The target is a DUF4177 domain-containing protein from Verrucomicrobiota, and the sequence used here may be a single domain of it. The binder is a nanobody, numbered sequentially along its chain rather than by an antibody convention.

Target sequence: MSKTYKVFIVEPEGIRVKGDDYSNILSKLLSDKLNDLSKEGWILSSIVPSMISDGCVVKLIVTIEKVIGD

Starting nanobody: QVQLQESGGGLVQAGGSLRLSCAASGTLSRGLTMGWYRQAPGKEREFVATINSRGSTNYADSVKGRFTISRDNAKNTVYLQMNSLKPEDTAVYYCAVILGGDPRDTINVAYWGQGTQVTVSS

Here is the predicted structure of the unmutated complex.
């Protein structure tokens, strides 16, 4: 049993509007994308946050996988 | 949820100009990179241009110098000014919201519009 992998990045832009929350934007973008990909047989493998020096999450590195030949 | 509606496509002679518009519904696409892609018959969808929330732009080599992407953040709208059009620019043009990463890989697109036809006659 072998797998194929794809990786994509979810990142917020430098939004300066007070009160905006990157977590809500990232959460919605990721949810919508994963639900679409699951219809094509993709399965979430990992999410790795990328943080800057103060611990702020600035992007998500997302790995998905699909089983080949099983 | 985000819905993208393109407009401004049509038939134009080579050397002519068109301006495409894309309105995004909802507030989720605010502060995200938006862009344009195109698909000619029988070909894969390809990157054309992107613009981030601060106005920084990227272009495919094939359109650089001829096309200009811009945005109006207050209207949540992105535009593509297409000048010096060539028959090879004929395609369906799609508006997109980009997740991040290399825009040439369409896995990095979160939402696609329905597309607008651009036809450039010789």

The site on the target spans a strand (K6 to V10), the loop that follows it (E11 to E13) and a helical surface bearing K28, L29, D32, K33 and L37. The nanobody initially meets the loop mainly through CDR1, while CDR3 reaches across the strand and helix. All structures are computed, so every effect on binding is a prediction rather than a measurement. Each mutant is made from, and compared with, the best design so far, called the baseline.

The first mutant, G100->L, is classed as reducing predicted affinity. In the baseline, this CDR3 glycine forms a backbone hydrogen bond with target I9; with leucine, the complex has no reliable model. Glycine permits close approach and unusual backbone angles, either of which a side chain could compromise.

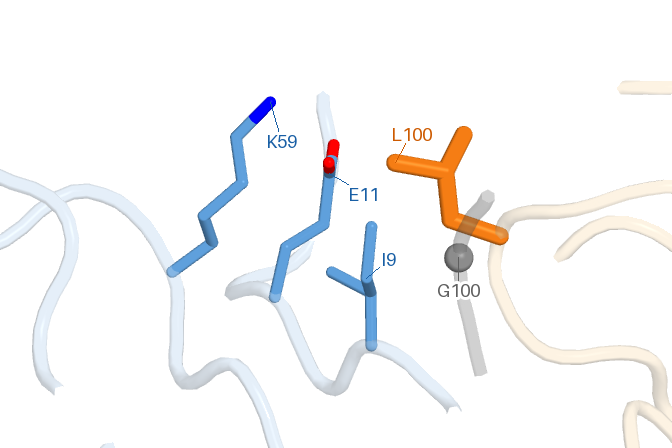
G100->L near target I9, E11 and K59, with the old side chain gray, the new one orange and target residues blue. Each close-up shows one of several predicted models, with close polar atoms joined by dashes; a bond that most other predictions lack is treated as absent in the text.

With G101->W, the modelled interaction loses strength against the baseline. The binder's G101 only grazes target I9 and E11, and the mutant cannot be placed with confidence. A large indole may not fit here, or CDR3 may need the flexibility of glycine.

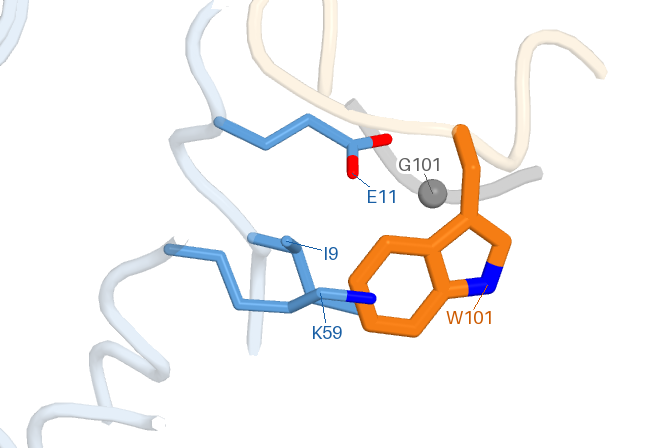
G101->W laid onto the baseline pose, beside target I9, E11 and K59.

In the model, R30->L, G100->L and Y111->S together appear to leave the binder worse at binding, and its position becomes uncertain. Binder R30 had brushed target I15, while Y111 had lain against target L29 and D32 and hydrogen bonded to D32. Serine lacks that reach, but G100->L is unfavorable alone and could account for the result.

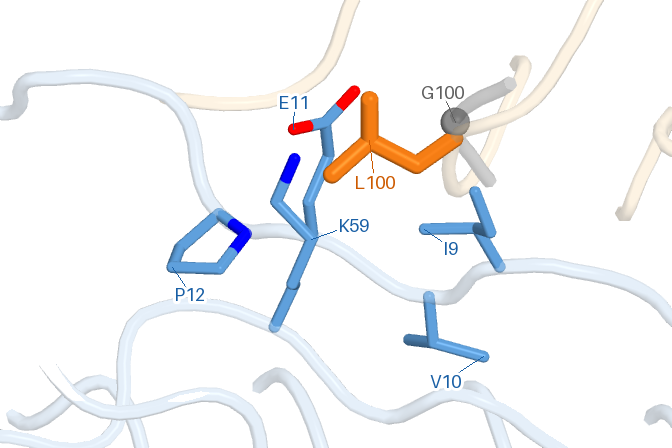
G100->L laid onto the baseline pose, near target I9 to P12 and K59.

The N52->F mutant is a weaker predicted binder than the baseline. This CDR2 asparagine lies at the edge of target E13, and no dependable pose emerges with phenylalanine. A nonpolar ring may be a poor neighbor for a carboxylate, though so light a contact explains little.

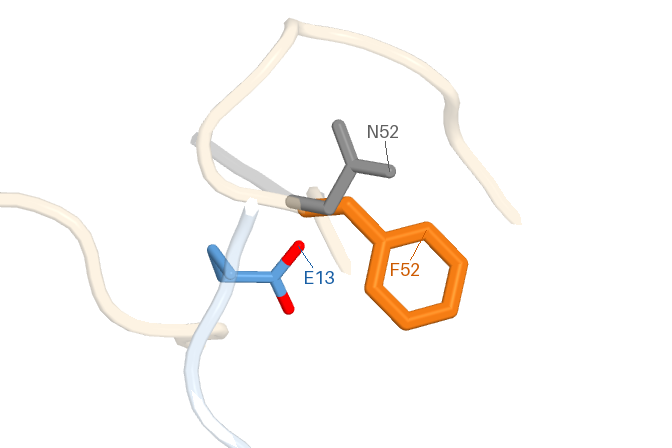
N52->F laid onto the baseline pose, next to target E13.

Combining R54->T, G101->W and Y111->V is classed as lowering predicted affinity, and the binding mode is unresolved. The edits remove a CDR2 arginine that skims target E13 and G14, and the tyrosine hydroxyl available to target D32. Since G101->W is already unfavorable, the other edits cannot be judged separately.

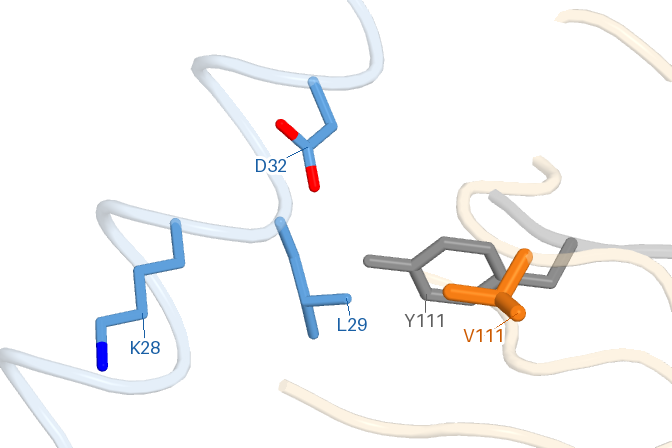
Y111->V facing target K28, L29 and D32.

The modelled interaction of the L28->Y mutant keeps about the strength of the baseline. The CDR1 leucine rests on target I25 and K28, whereas tyrosine finds no lasting partner, and binder I107 also loses its contact with target L37. These contacts therefore seem dispensable. With no gain, the edit is not retained.

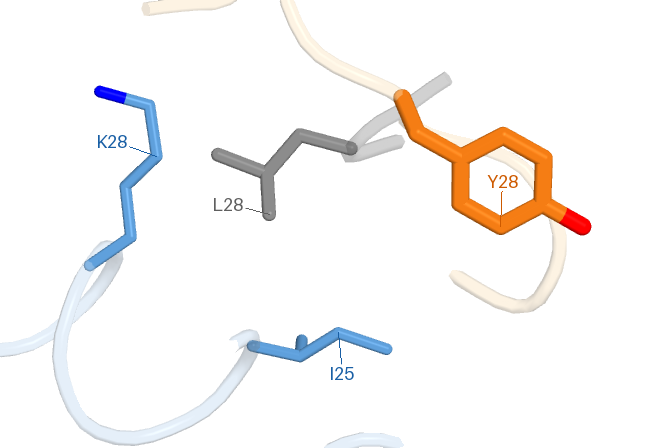
L28->Y beside target I25 and K28.

The edits L28->P, L99->I and Y111->F appear to worsen modelled binding, leaving no trustworthy pose. Binder L99 ordinarily sits among target F8, V10, L29 and K33, with its backbone hydrogen bonded to E11. Isoleucine branches closer to that backbone, proline constrains CDR1, and phenylalanine cannot hydrogen bond to target D32. Any of these could contribute.

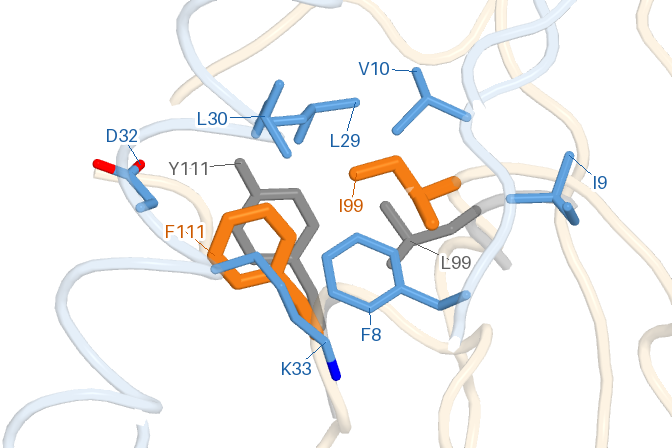
L99->I and Y111->F among target F8, V10, L29, D32 and K33.

The Y111->K mutant is about equal to the baseline in predicted binding. Lysine trades the tyrosine's packing and hydrogen bond for a salt bridge with target D32. Elsewhere, binder S53 gains a hydrogen bond to the backbone of target G14, and binder L99 loses its packing against target K33. Charge pairing seems an adequate substitute here, but tyrosine stays in the baseline.

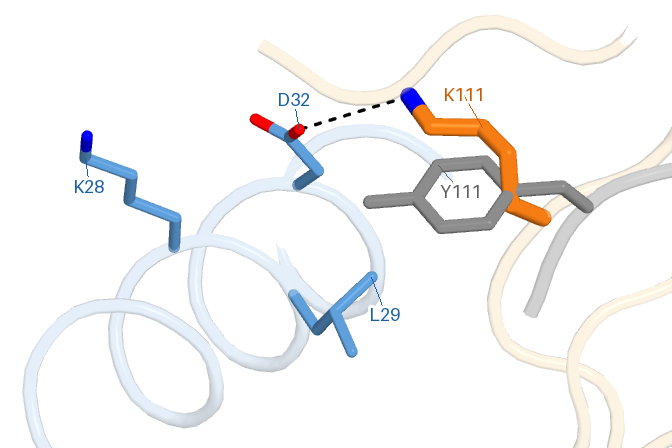
Y111->K facing target K28, L29 and D32.

The combination L32->R, I98->W and T106->Q is classed as enhancing predicted affinity. Binder L32 had leaned on target L29; arginine instead lies along target E13, forms a salt bridge with it and hydrogen bonds to the backbone of E11. Binder T33 adds a backbone hydrogen bond to target E13, and binder I107 exchanges its contact with target L37 for one with K6.

Binder position 98 has no persistent contact before or after, and position 106 still only grazes target K33. A positive side chain against an acidic loop is the most plausible source of the gain, although no mutant isolates it. All three edits enter the baseline.

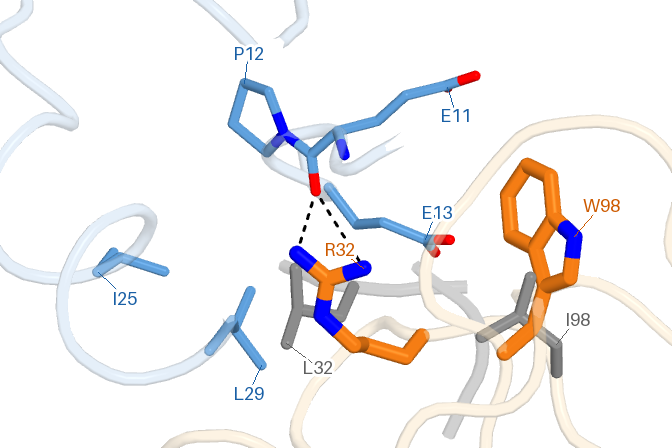
L32->R and I98->W near target E11, P12, E13, I25 and L29.

With G100->D, the modelled interaction loses a great deal of strength. In the new baseline, the glycine only lightly touches target I9 and E11, yet replacing it leaves no credible pose. Aspartate may add repulsion from target E11 to the general cost of a side chain here.

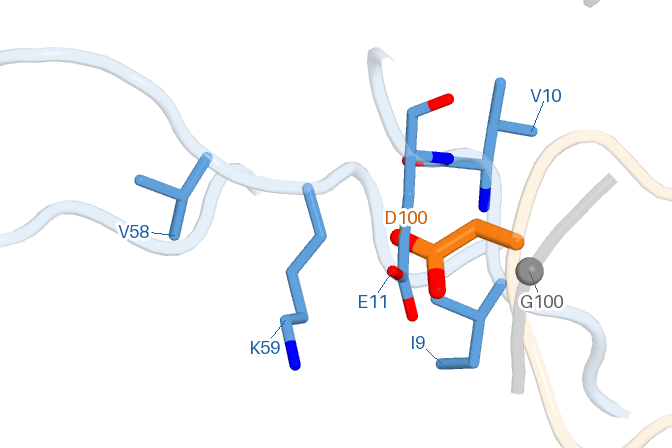
G100->D laid onto the baseline pose, near target I9, V10, E11 and K59.

In the model, R32->K, G100->M and Y111->D leave the binder far worse at binding, with no settled placement. Lysine retains the charge facing target E13 but lacks arginine's broad hydrogen-bonding group. Methionine adds bulk beside the target strand, and aspartate brings a like charge toward target D32. Their separate costs are unknown.

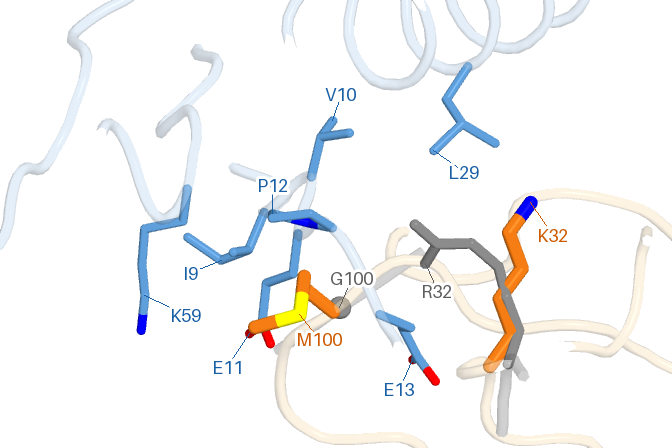
R32->K and G100->M laid onto the baseline pose, along target I9 to E13 and L29.

The A110->N mutant is predicted to bind more weakly than the baseline. This CDR3 alanine makes only marginal contact with target D36, and asparagine yields no reliable complex. The contacts do not explain the loss.

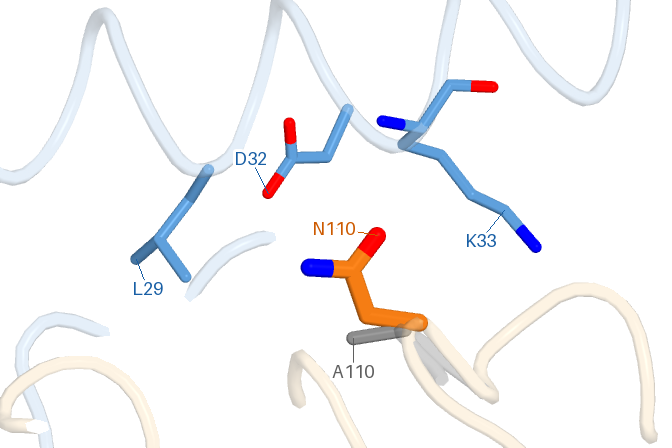
A110->N near target L29, D32 and K33.

L99->F is classed as sharply reducing predicted affinity. Leucine fits between F8 and V10 of the target strand and L29 and K33 of the helix, whereas the phenylalanine mutant cannot be positioned confidently. Both residues are hydrophobic, which suggests that size and shape matter in this space.

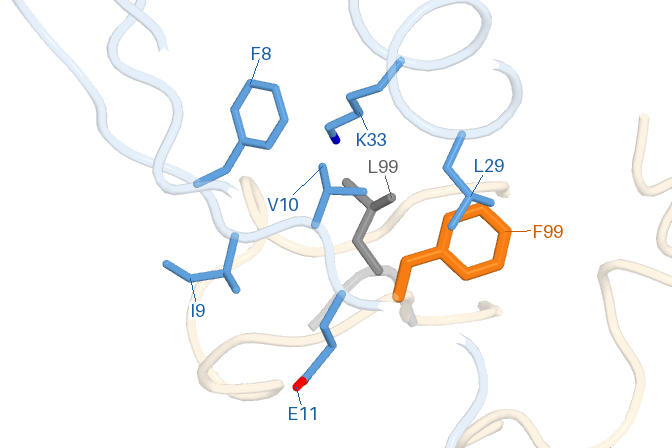
L99->F among target F8, V10, L29 and K33.

The modelled interaction of the G100->N mutant loses strength against the baseline. Unlike the lightly touching glycine, asparagine packs against target E11 and hydrogen bonds to it, and binder I107 reaches target I64. However, backbone hydrogen bonds disappear from binder L99 and G101 to target E11, and from binder T33 to target E13. The new side-chain contact apparently fails to repay the disturbed backbone pairing.

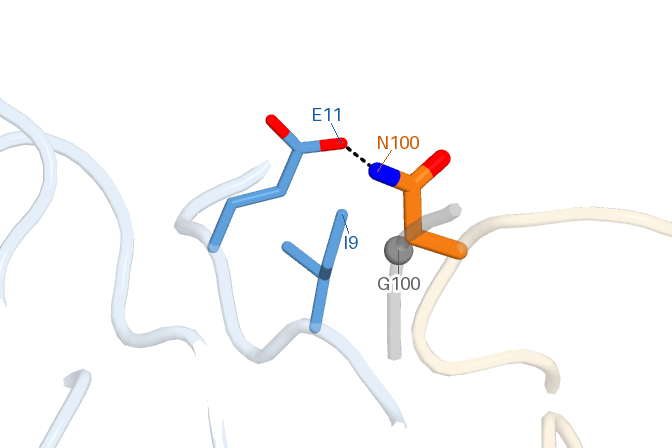
G100->N beside target I9 and E11.

L99->Q appears to leave the binder much worse at binding in the model, and no convincing pose remains. Glutamine puts a polar amide where leucine met target F8, V10 and L29. Burying that group without hydrogen-bond partners would be costly, so the position seems to need nonpolar character as well as fit.

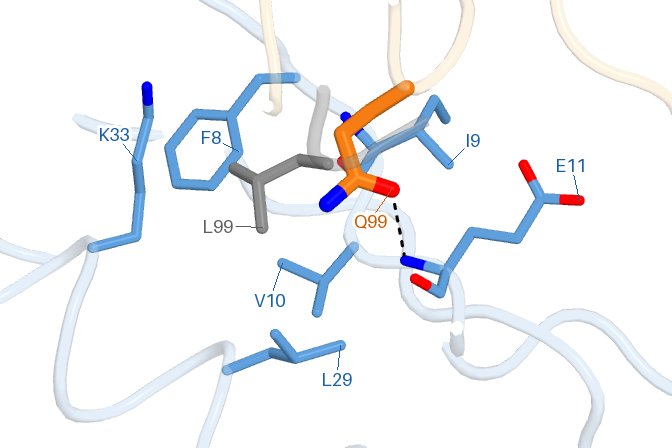
L99->Q among target F8, V10, L29 and K33.

The R30->P mutant is a stronger predicted binder than the baseline. Neither residue holds a steady contact with the target, and binder L28 loses its packing on target K28, so contacts do not account for the gain. Proline may restrict CDR1 to a shape suited to binding. The edit is carried forward.

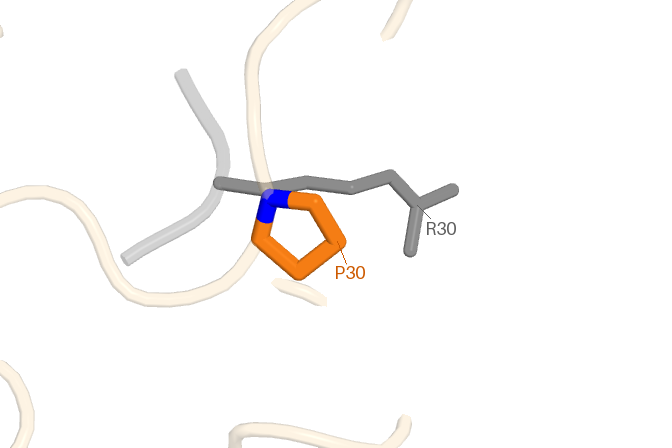
R30->P, with no target residue close enough to be drawn.

V109->W is classed as raising predicted affinity. Both residues hydrogen bond to target K33 through their backbone, and the indole adds no contact of its own. Nearby, binder R32 gains packing on target L29 and binder N108 hydrogen bonds to the backbone of target I9, while binder L99 loses contact with target V10. The benefit may thus come indirectly from a reseating of the loops. Tryptophan joins the baseline.

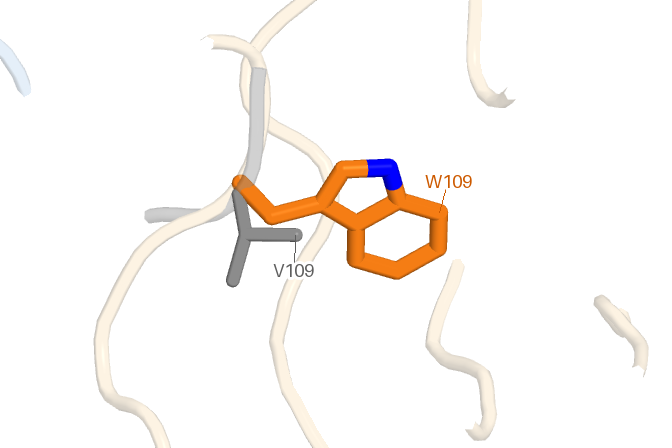
V109->W, with no target residue near enough to be shown.

With G100->Y, the modelled interaction is far weaker than in the baseline. The glycine in this baseline pairs with the backbone of target I9, and tyrosine leaves the pose undetermined. As with smaller replacements, the side chain probably hinders close approach to the strand.

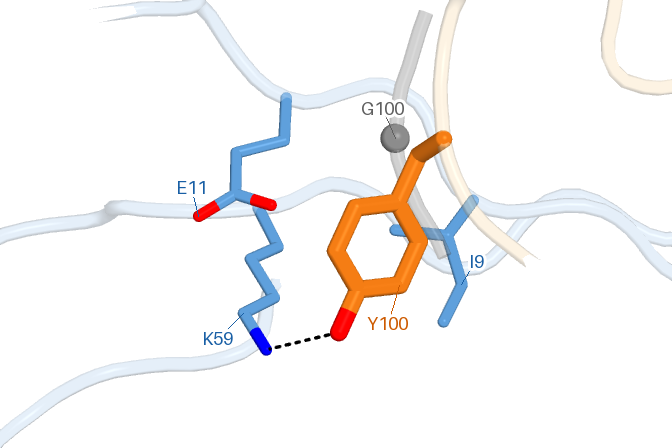
G100->Y beside target I9, E11 and K59.

Together, S29->I, R32->G and G100->Q appear to leave the binder far worse at binding in the model, without a dependable pose. Binder S29 had no stable contact, but removing R32 forfeits its interactions with target E11, E13 and L29, and glutamine displaces the glycine paired with target I9. Either loss could be responsible.

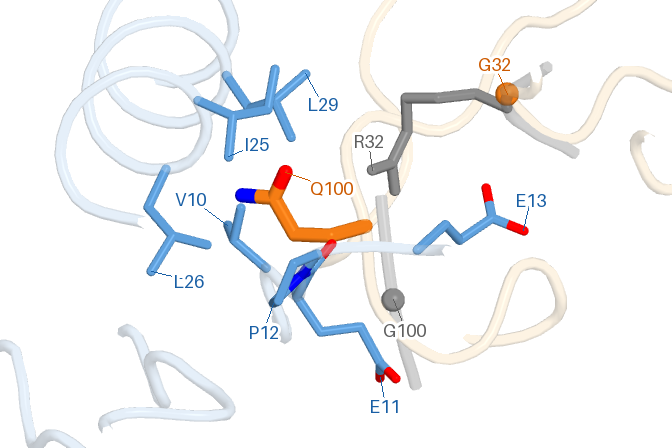
G100->Q and R32->G laid onto the baseline pose, near target V10 to E13, I25 and L29.

The best design overall carries R30->P, L32->R, I98->W, T106->Q and V109->W. Its predicted binding is far better than that of the starting nanobody, and its interface is modelled with confidence. In this final model, binder W98 also packs against target E11 and E13.

Final nanobody: QVQLQESGGGLVQAGGSLRLSCAASGTLSPGRTMGWYRQAPGKEREFVATINSRGSTNYADSVKGRFTISRDNAKNTVYLQMNSLKPEDTAVYYCAVWLGGDPRDQINWAYWGQGTQVTVSS

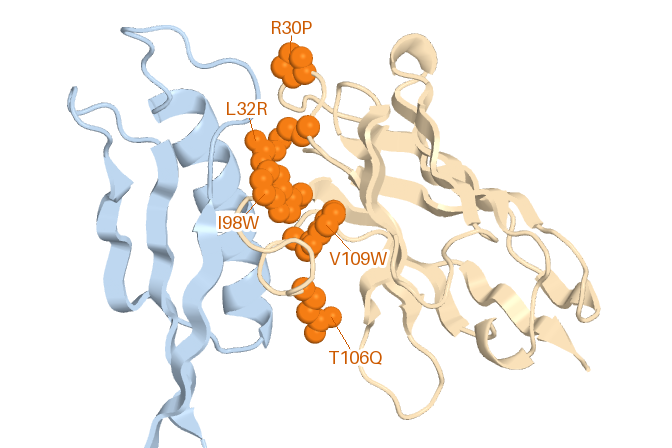
The final complex, with the target pale blue, the binder pale orange and side chains that differ from the start as orange spheres.

The predictions favor a binder whose CDR3 backbone lies close along target I9 to E11, with leucine at binder position 99 and glycine at 100 and 101. On the target's acidic loop, they favor arginine at binder position 32, supported by hydrogen bonds from T33, although arginine's contribution is inferred from combined edits. At the helix, the backbones of binder I107 and W109 engage target K33, while I107 also covers target K6 and F8. Target D32 is served about equally by tyrosine or lysine at binder position 111. Proline at 30 and tryptophan at 109 improve predicted binding, apparently without side-chain contacts of their own.

The same predictions argue against every side chain tried at binder position 100, an aromatic or polar replacement for L99, tryptophan at 101, phenylalanine at 52 and asparagine at 110. Above all, they favor preserving the backbone pairing with the target's strand and loop over adding a side-chain contact that disturbs it.